Designing a nanobody against a Sphingobacterium peptidase domain

A phenylalanine, its aromatic ring presented by a helix, is the most distinctive residue of the site considered here. The target is a peptidase S24/S26A/S26B/S26C domain-containing protein from Sphingobacterium, possibly a single domain of it, and the binder is a nanobody. Nothing here is measured: every structure and every outcome is a computed prediction.

Target sequence: MSHILPITIKNSVFFEHVLEYINAGKEVVFTVRGSSMSPFLKEKDLITVKPLKGITLKIGHIVLAYFENGYILHRIVRLDKQHVFLAGDANLVQIEKVERQSVIGFLCEATRNKKNVPLYTSRVMCFAQFWYYVRPVRRVWAKLFKRKINL

Starting nanobody: QVQLVESGGGLVQAGGSLRLSCAVSGRTDSVYGMGWFRQAPGKEREFVAGINLSSGSTYVADSAKGRFTISRDNAKNSVYLQMDSLKPEDTALYYCAANVVLESPSGSSVTIDIYWGQGTQVTVSS

A model of the two together, with the target as the first chain:
């Protein structure tokens, strides 16, 4: 049974400052919590999200977006003129459809153990796309190992 | 650095009241939001209530609305959670959390971090 409506909107006091600074044109730096972007981002990675000004969104970009009374930091897997489709890299089933205006920030930089984590090199982008397209195989693998799927 | 100290937990009968306190020390001028989370055994940590220290706006989780009130005392750098009409399902370890915002020297970026207290146990008996 998947988690469709996270109660993260109850944490709005903590996200209020992120939106305030992005809307003021500032970059926001904070620590990754959770594993929804594994293996590309990991717990305790330091990430920088910047405003969308001057950014053309593309498949493979990681964005901060409003979704179902909460905020998610996920990868664009498809988009058109009106919508952006997002998936966490660790998610095996879930795809989030949002309006383009619900995307509020762009992940521009990540650091792990004081070293740069490449985000958008050709090698990383190709692997991220491959990882997404093999989700059916990953679902079968997860069942064979009887792991609980956290989405 | 910011340090958080919770107090006021304990054992109380259903229908009773408790008041939790969280004192913040250290770089308190960088603290922009505070709140309370709770974690019952075998469950994930969940948001209970929060307050924006700049605007004074408060947020209370649906499970606690009408029963819990969050407030602050700027003179003491403290935030309080008044818990009324307590139920056995409110039994949990309650954590104070603080949202720290540090602006870069150039002003072009900000760093947001969250600090946690050690937790104070609340046990509601039937």

Residues are numbered sequentially along each chain, not by an antibody scheme. The target's helix carries that phenylalanine, Phe14, together with Val13, Glu16, His17 and Tyr21, and a neighboring strand includes Glu27 to Val29. The nanobody's CDR3 pairs with the strand through backbone hydrogen bonds and also reaches the helix, which CDR1 and CDR2 contact as well. All substitutions are in the nanobody. Each mutant is made from, and compared with, the best design so far, called the parent.

1. In this model, Asn52Tyr and Val110His appear to leave the nanobody worse at binding the target. In the parent, Asn52 of CDR2 hydrogen-bonds to the target's Glu16, while Val110 of CDR3 rests against the target's Tyr21 and Val28 and pairs its backbone with Glu27 and Val29. The mutant cannot be placed reliably, so its contacts are unknown. A polar ring may suit the hydrophobic seat of Val110 poorly, but either substitution could be responsible.

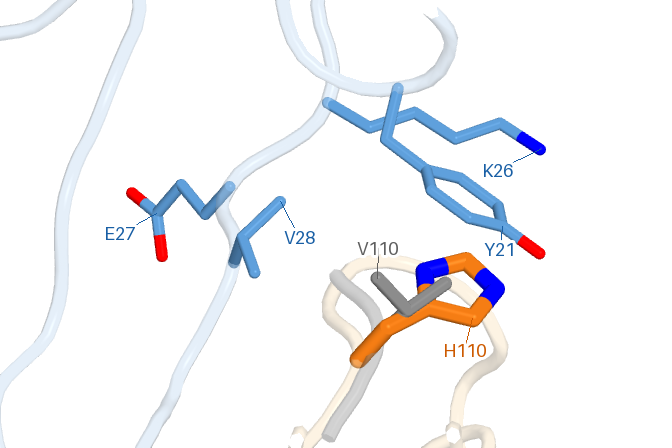
Val110His near the target's Tyr21, Lys26, Glu27 and Val28, with the old side chain in gray, the new one in orange and target residues in blue. Throughout, dashed lines are the polar contacts of just the one model drawn; the text counts only contacts that most of the models share.

2. The likely effect of Tyr32Ile with Ala98Asp is that predicted binding gets weaker. Tyr32 of CDR1 lies against the target's His17 and shares a backbone hydrogen bond with it, whereas Ala98 only grazes the target's Phe14. No dependable pose emerges. A carboxylate beside an aromatic ring could be costly to shield from water, although the loss of the tyrosine may also contribute.

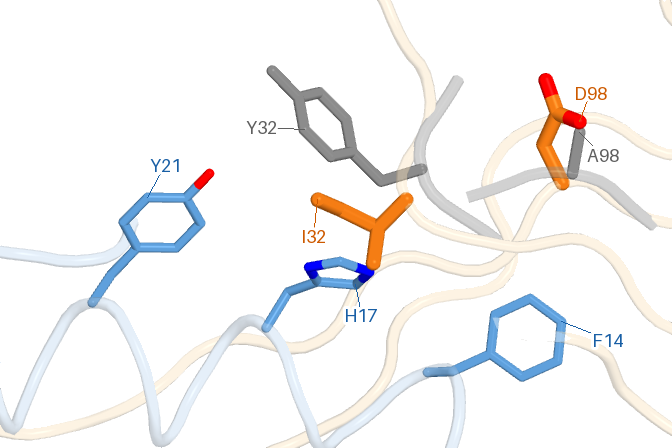
Tyr32Ile and Ala98Asp, laid onto the parent's pose, with the target's Phe14, His17 and Tyr21.

3. Asn99Ser and Val110Leu appear to impair modelled binding to the target. Asn99 of CDR3 ordinarily touches the target's Phe14, and serine offers less surface to cover that ring. Leucine preserves the hydrophobic character of Val110 but is longer and lacks the beta branch that favors an extended strand. With the mutant's placement uncertain, both explanations remain conjectures.

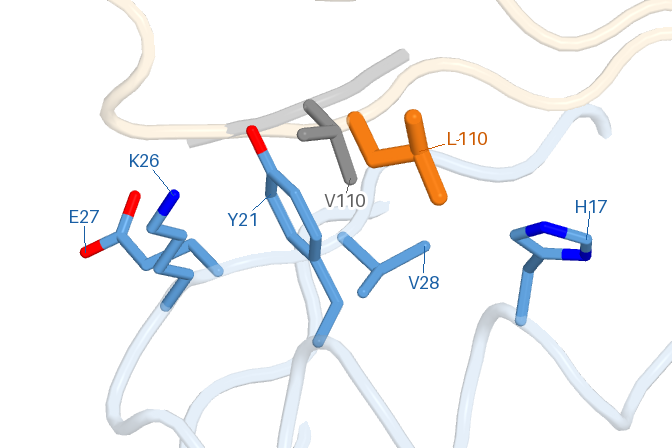
Val110Leu with the target's His17, Tyr21, Lys26, Glu27 and Val28.

4. With Tyr32Asn and Leu53Trp, the nanobody is predicted to grip the target about the same. Asparagine removes the ring that meets the target's His17, and tryptophan enlarges a CDR2 residue with no consistent target contact. The pose is unresolved, but the result hints that position 32 need not be aromatic. Without a gain, the starting design remains the parent.

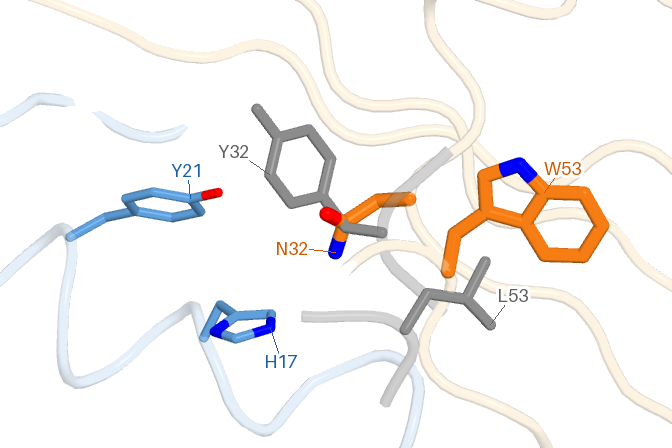
Tyr32Asn and Leu53Trp, shown with the target's His17 and Tyr21.

5. Ser109Glu and Ile112Arg appear, in this model, to make the nanobody a poorer binder. Ser109 sits against the target's Glu27, so glutamate there could bring like charges together. Ile112 contacts the target's His17, Val18 and Val28 and is hydrogen-bonded, backbone to backbone, to Val29; arginine would put a charge into these largely nonpolar surroundings. The mutant has no trustworthy pose, and the two effects cannot be separated.

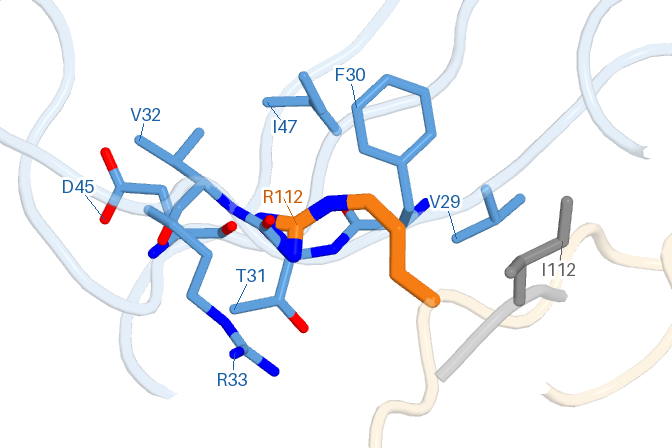
Ile112Arg, laid onto the parent's pose, with target residues including Val29, Phe30, Arg33 and Asp45.

6. The likely effect of Asn99Leu with Ile114Asp is that computed binding gets stronger. Where Asn99 touches only the target's Phe14, leucine reaches Val13, Phe14 and His17, covering more of the helix with a nonpolar side chain. Ile114, which merely brushes Phe14, gives way to an aspartate that forms a salt bridge with the target's Arg33. Each substitution plausibly matches its local chemistry better, although their shares of the gain are unknown. Both are carried forward in the new parent.

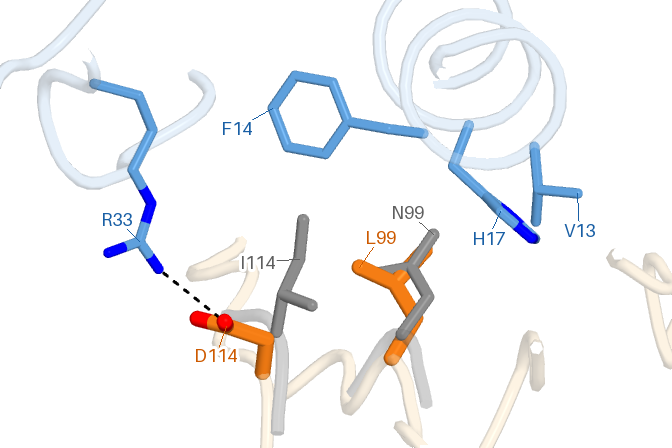
Asn99Leu and Ile114Asp with the target's Val13, Phe14, His17 and Arg33.

7. Val110Ile and Asp114Glu appear to reduce predicted binding. Each adds a single carbon: isoleucine keeps the beta branch of the valine beside the target's Tyr21 and Val28, and glutamate keeps the charge that pairs with the target's Arg33. Even so, the model finds no secure placement. At least one of these positions seems sensitive to size as well as chemical class.

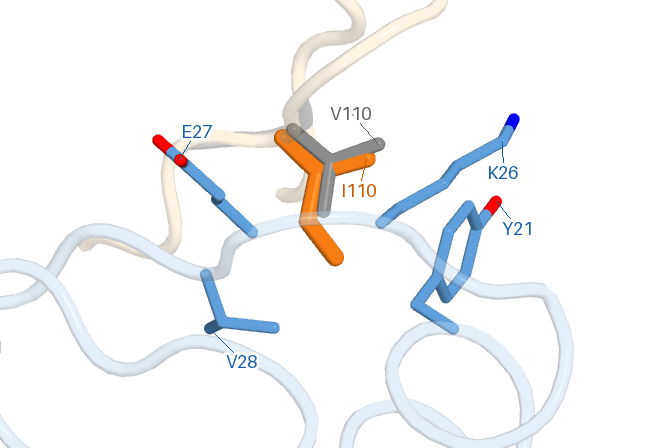
Val110Ile with the target's Tyr21, Lys26, Glu27 and Val28.

8. With Val110Leu and Asp114Ile, the nanobody is expected to grip the target far worse. Restoring isoleucine at position 114 removes the charge needed for the salt bridge to the target's Arg33, while leucine again enlarges the residue facing the target's Tyr21 and Val28. The new contacts cannot be established. Every replacement of Val110 has accompanied a loss, suggesting a snug fit, though none is tested alone.

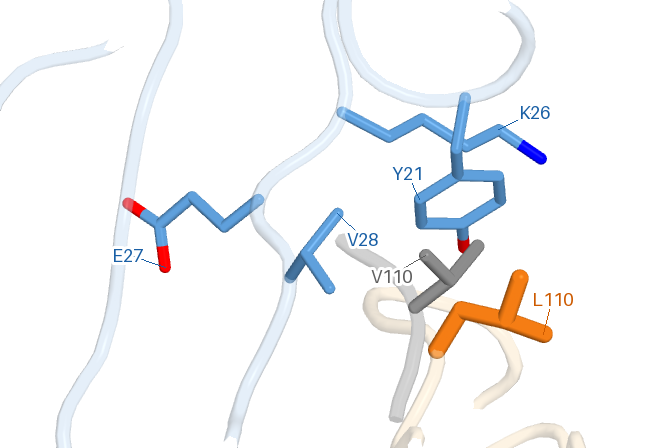
Val110Leu beside the target's Tyr21, Lys26, Glu27 and Val28.

9. In this model, Ser108His and Ile112Arg appear to leave the nanobody much worse at binding the target. Ser108 bonds to the target's Glu27 through the backbone, which histidine could in principle still do. In the current parent, Ile112 lies against the target's Phe14 and Val28 while pairing with Val29. The mutant's pose is uncertain, but arginine is common to this loss and that of mutant 5, which suggests that position 112 needs a hydrophobic residue.

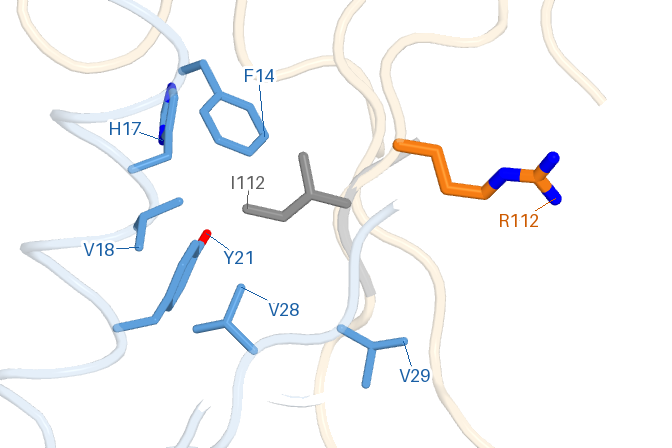
Ile112Arg, laid onto the parent's pose, with the target's Phe14, His17, Val18, Tyr21, Val28 and Val29.

10. With Tyr32Phe and Gly33Ile, predicted binding is likely to be neither stronger nor weaker. Phenylalanine still leans on the target's His17, but the backbone hydrogen bond disappears. Gly33 skims the target's Val13 and His17, and isoleucine skims only Val13. In CDR2, Asn52 and Tyr59 lose their hydrogen bonds to the target's Glu16, and Tyr59 loses contact with the target's Ser12. The contacts do not explain why these losses cost so little, and the parent is retained.

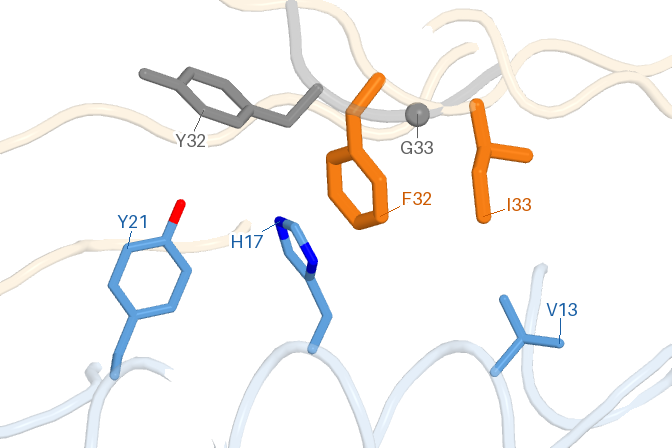
Tyr32Phe and Gly33Ile with the target's Val13, His17 and Tyr21.

11. Gly50Ser and Asp114Ser appear to weaken modelled binding to the target. Serine adds a polar side chain at Gly50 of CDR2, which just reaches the target's Val13. At position 114, a short neutral hydroxyl cannot form the salt bridge with the target's Arg33. No reliable pose is available, but glutamate, isoleucine and serine have now all fared worse than aspartate, each alongside another substitution. Both length and charge may matter there.

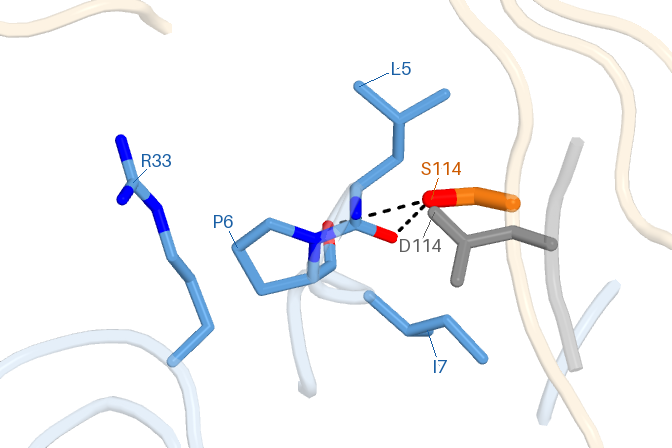
Asp114Ser with the target's Leu5, Pro6, Ile7 and Arg33.

12. With Gly50Arg and Leu99Gly, the nanobody is predicted to grip the target worse. Glycine discards the side chain that covers the target's Val13, Phe14 and His17, while arginine introduces bulk and charge next to Val13. The model cannot settle on a placement. Lost hydrophobic contact is a reasonable inference, consistent with the serine of mutant 3, but crowding at position 50 could equally be the cause.

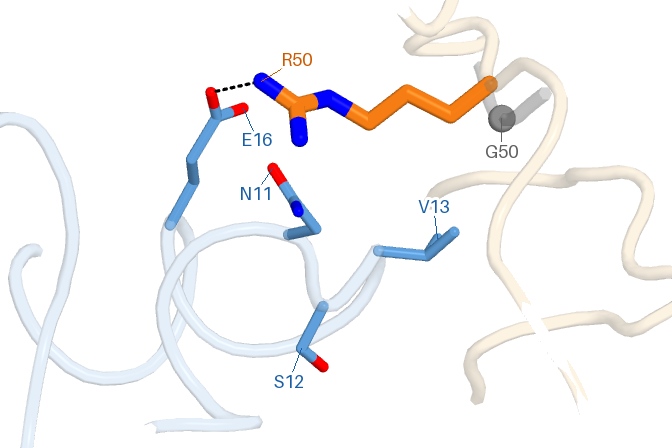
Gly50Arg with the target's Asn11, Ser12, Val13 and Glu16.

13. In this model, Tyr32Lys and Ser108Arg appear to leave the nanobody far better at binding the target. Lysine retains both the packing against the target's His17 and the backbone hydrogen bond, and arginine retains the backbone pairing with the target's Glu27. These unchanged contacts do not account for so large a gain. Added positive charge may complement the target's nearby Glu16 and Glu27, but neither new residue shows a salt bridge, and neither can be credited individually. This mutant becomes the parent.

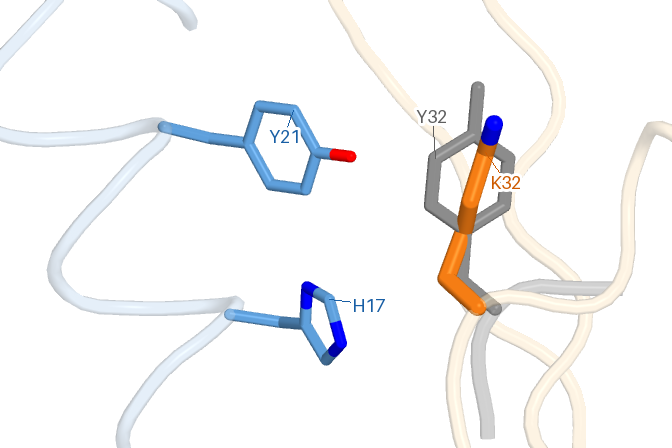
Tyr32Lys with the target's His17 and Tyr21.

14. The likely effect of Gly33Leu with Gly50Asp is that computed binding gets much weaker. Like the glycines they replace, both residues make only glancing contact, leucine with the target's Val13 and His17 and aspartate with Val13. The nanobody shifts, however: Lys32 loses its hold on His17, and Asn52 its hydrogen bond to the target's Glu16. Fresh contacts from Leu99 to His17, and from Ile112 to the target's Val18 and Tyr21, evidently fail to compensate. Since position 33 accepts isoleucine in mutant 10, whereas every replacement of Gly50 accompanies a loss, limited room at position 50 is the more consistent inference.

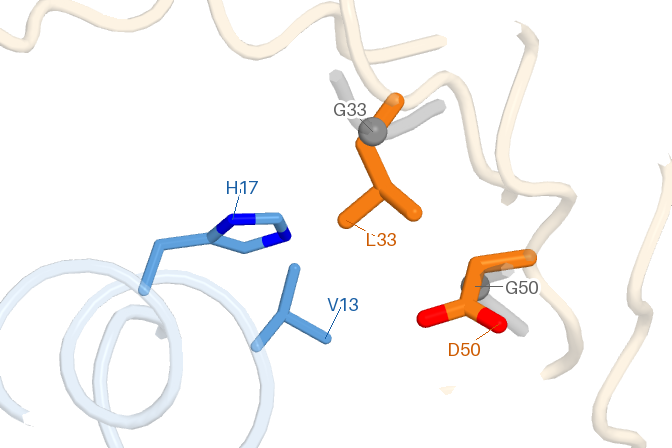
Gly33Leu and Gly50Asp with the target's Val13 and His17.

15. Met34Ala and Ser57Arg appear to improve predicted binding to the target. Position 34 has no lasting target contact as either methionine or alanine. Ser57 of CDR2 scarcely reaches the target's Glu16, whereas the longer, positively charged arginine forms a salt bridge with it. That bridge is the most direct explanation, although an indirect effect of alanine on CDR1 cannot be excluded. Both substitutions are kept.

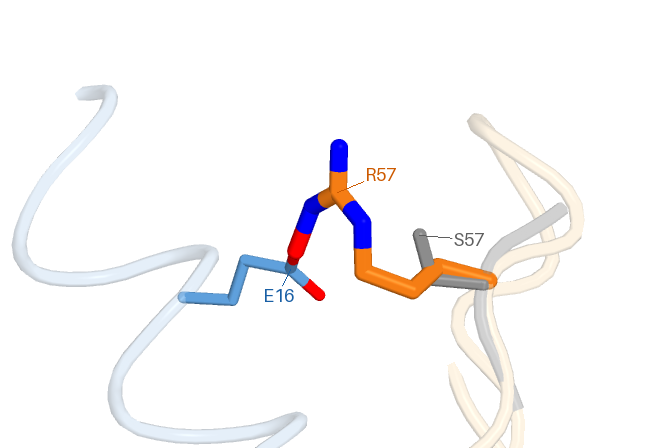
Ser57Arg with the target's Glu16.

Mutant 15 is the best design overall. It carries Tyr32Lys, Met34Ala, Ser57Arg, Asn99Leu, Ser108Arg and Ile114Asp, has a confidently modelled interface, and is predicted to bind far better than the starting nanobody.

Final nanobody: QVQLVESGGGLVQAGGSLRLSCAVSGRTDSVKGAGWFRQAPGKEREFVAGINLSSGRTYVADSAKGRFTISRDNAKNSVYLQMDSLKPEDTALYYCAALVVLESPSGRSVTIDDYWGQGTQVTVSS

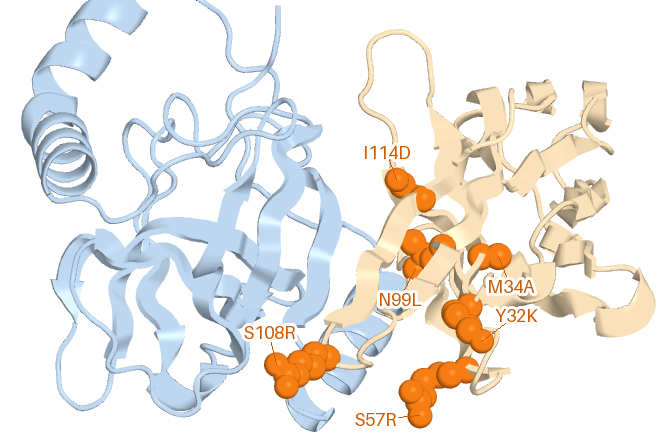
The whole final complex, with the target in pale blue, the nanobody in pale orange and the side chains that differ from the start as orange spheres.

The predictions favor a binder that pairs with the target's strand while covering the nonpolar face of its helix. Nanobody residues 108, 110 and 112 supply the backbone bonds to the target's Glu27 and Val29. The preferred side chains are a compact valine at 110 against the target's Tyr21 and Val28, isoleucine at 112 against Phe14 and Val28, and leucine at 99 against Val13 and Phe14.

Around this core, the predictions favor complementary charges: aspartate at 114 for the target's Arg33, and arginine at 57 for the target's Glu16, which also accepts hydrogen bonds from the nanobody's Asn52 and Tyr59. Lysine at 32 and arginine at 108 are favored as a pair, for reasons the contacts leave open. Because every substitution is tested with a partner, the cautions are inferences too: avoid enlarging Val110, placing arginine at 112, shrinking residue 99, replacing Asp114, or adding a side chain at Gly50.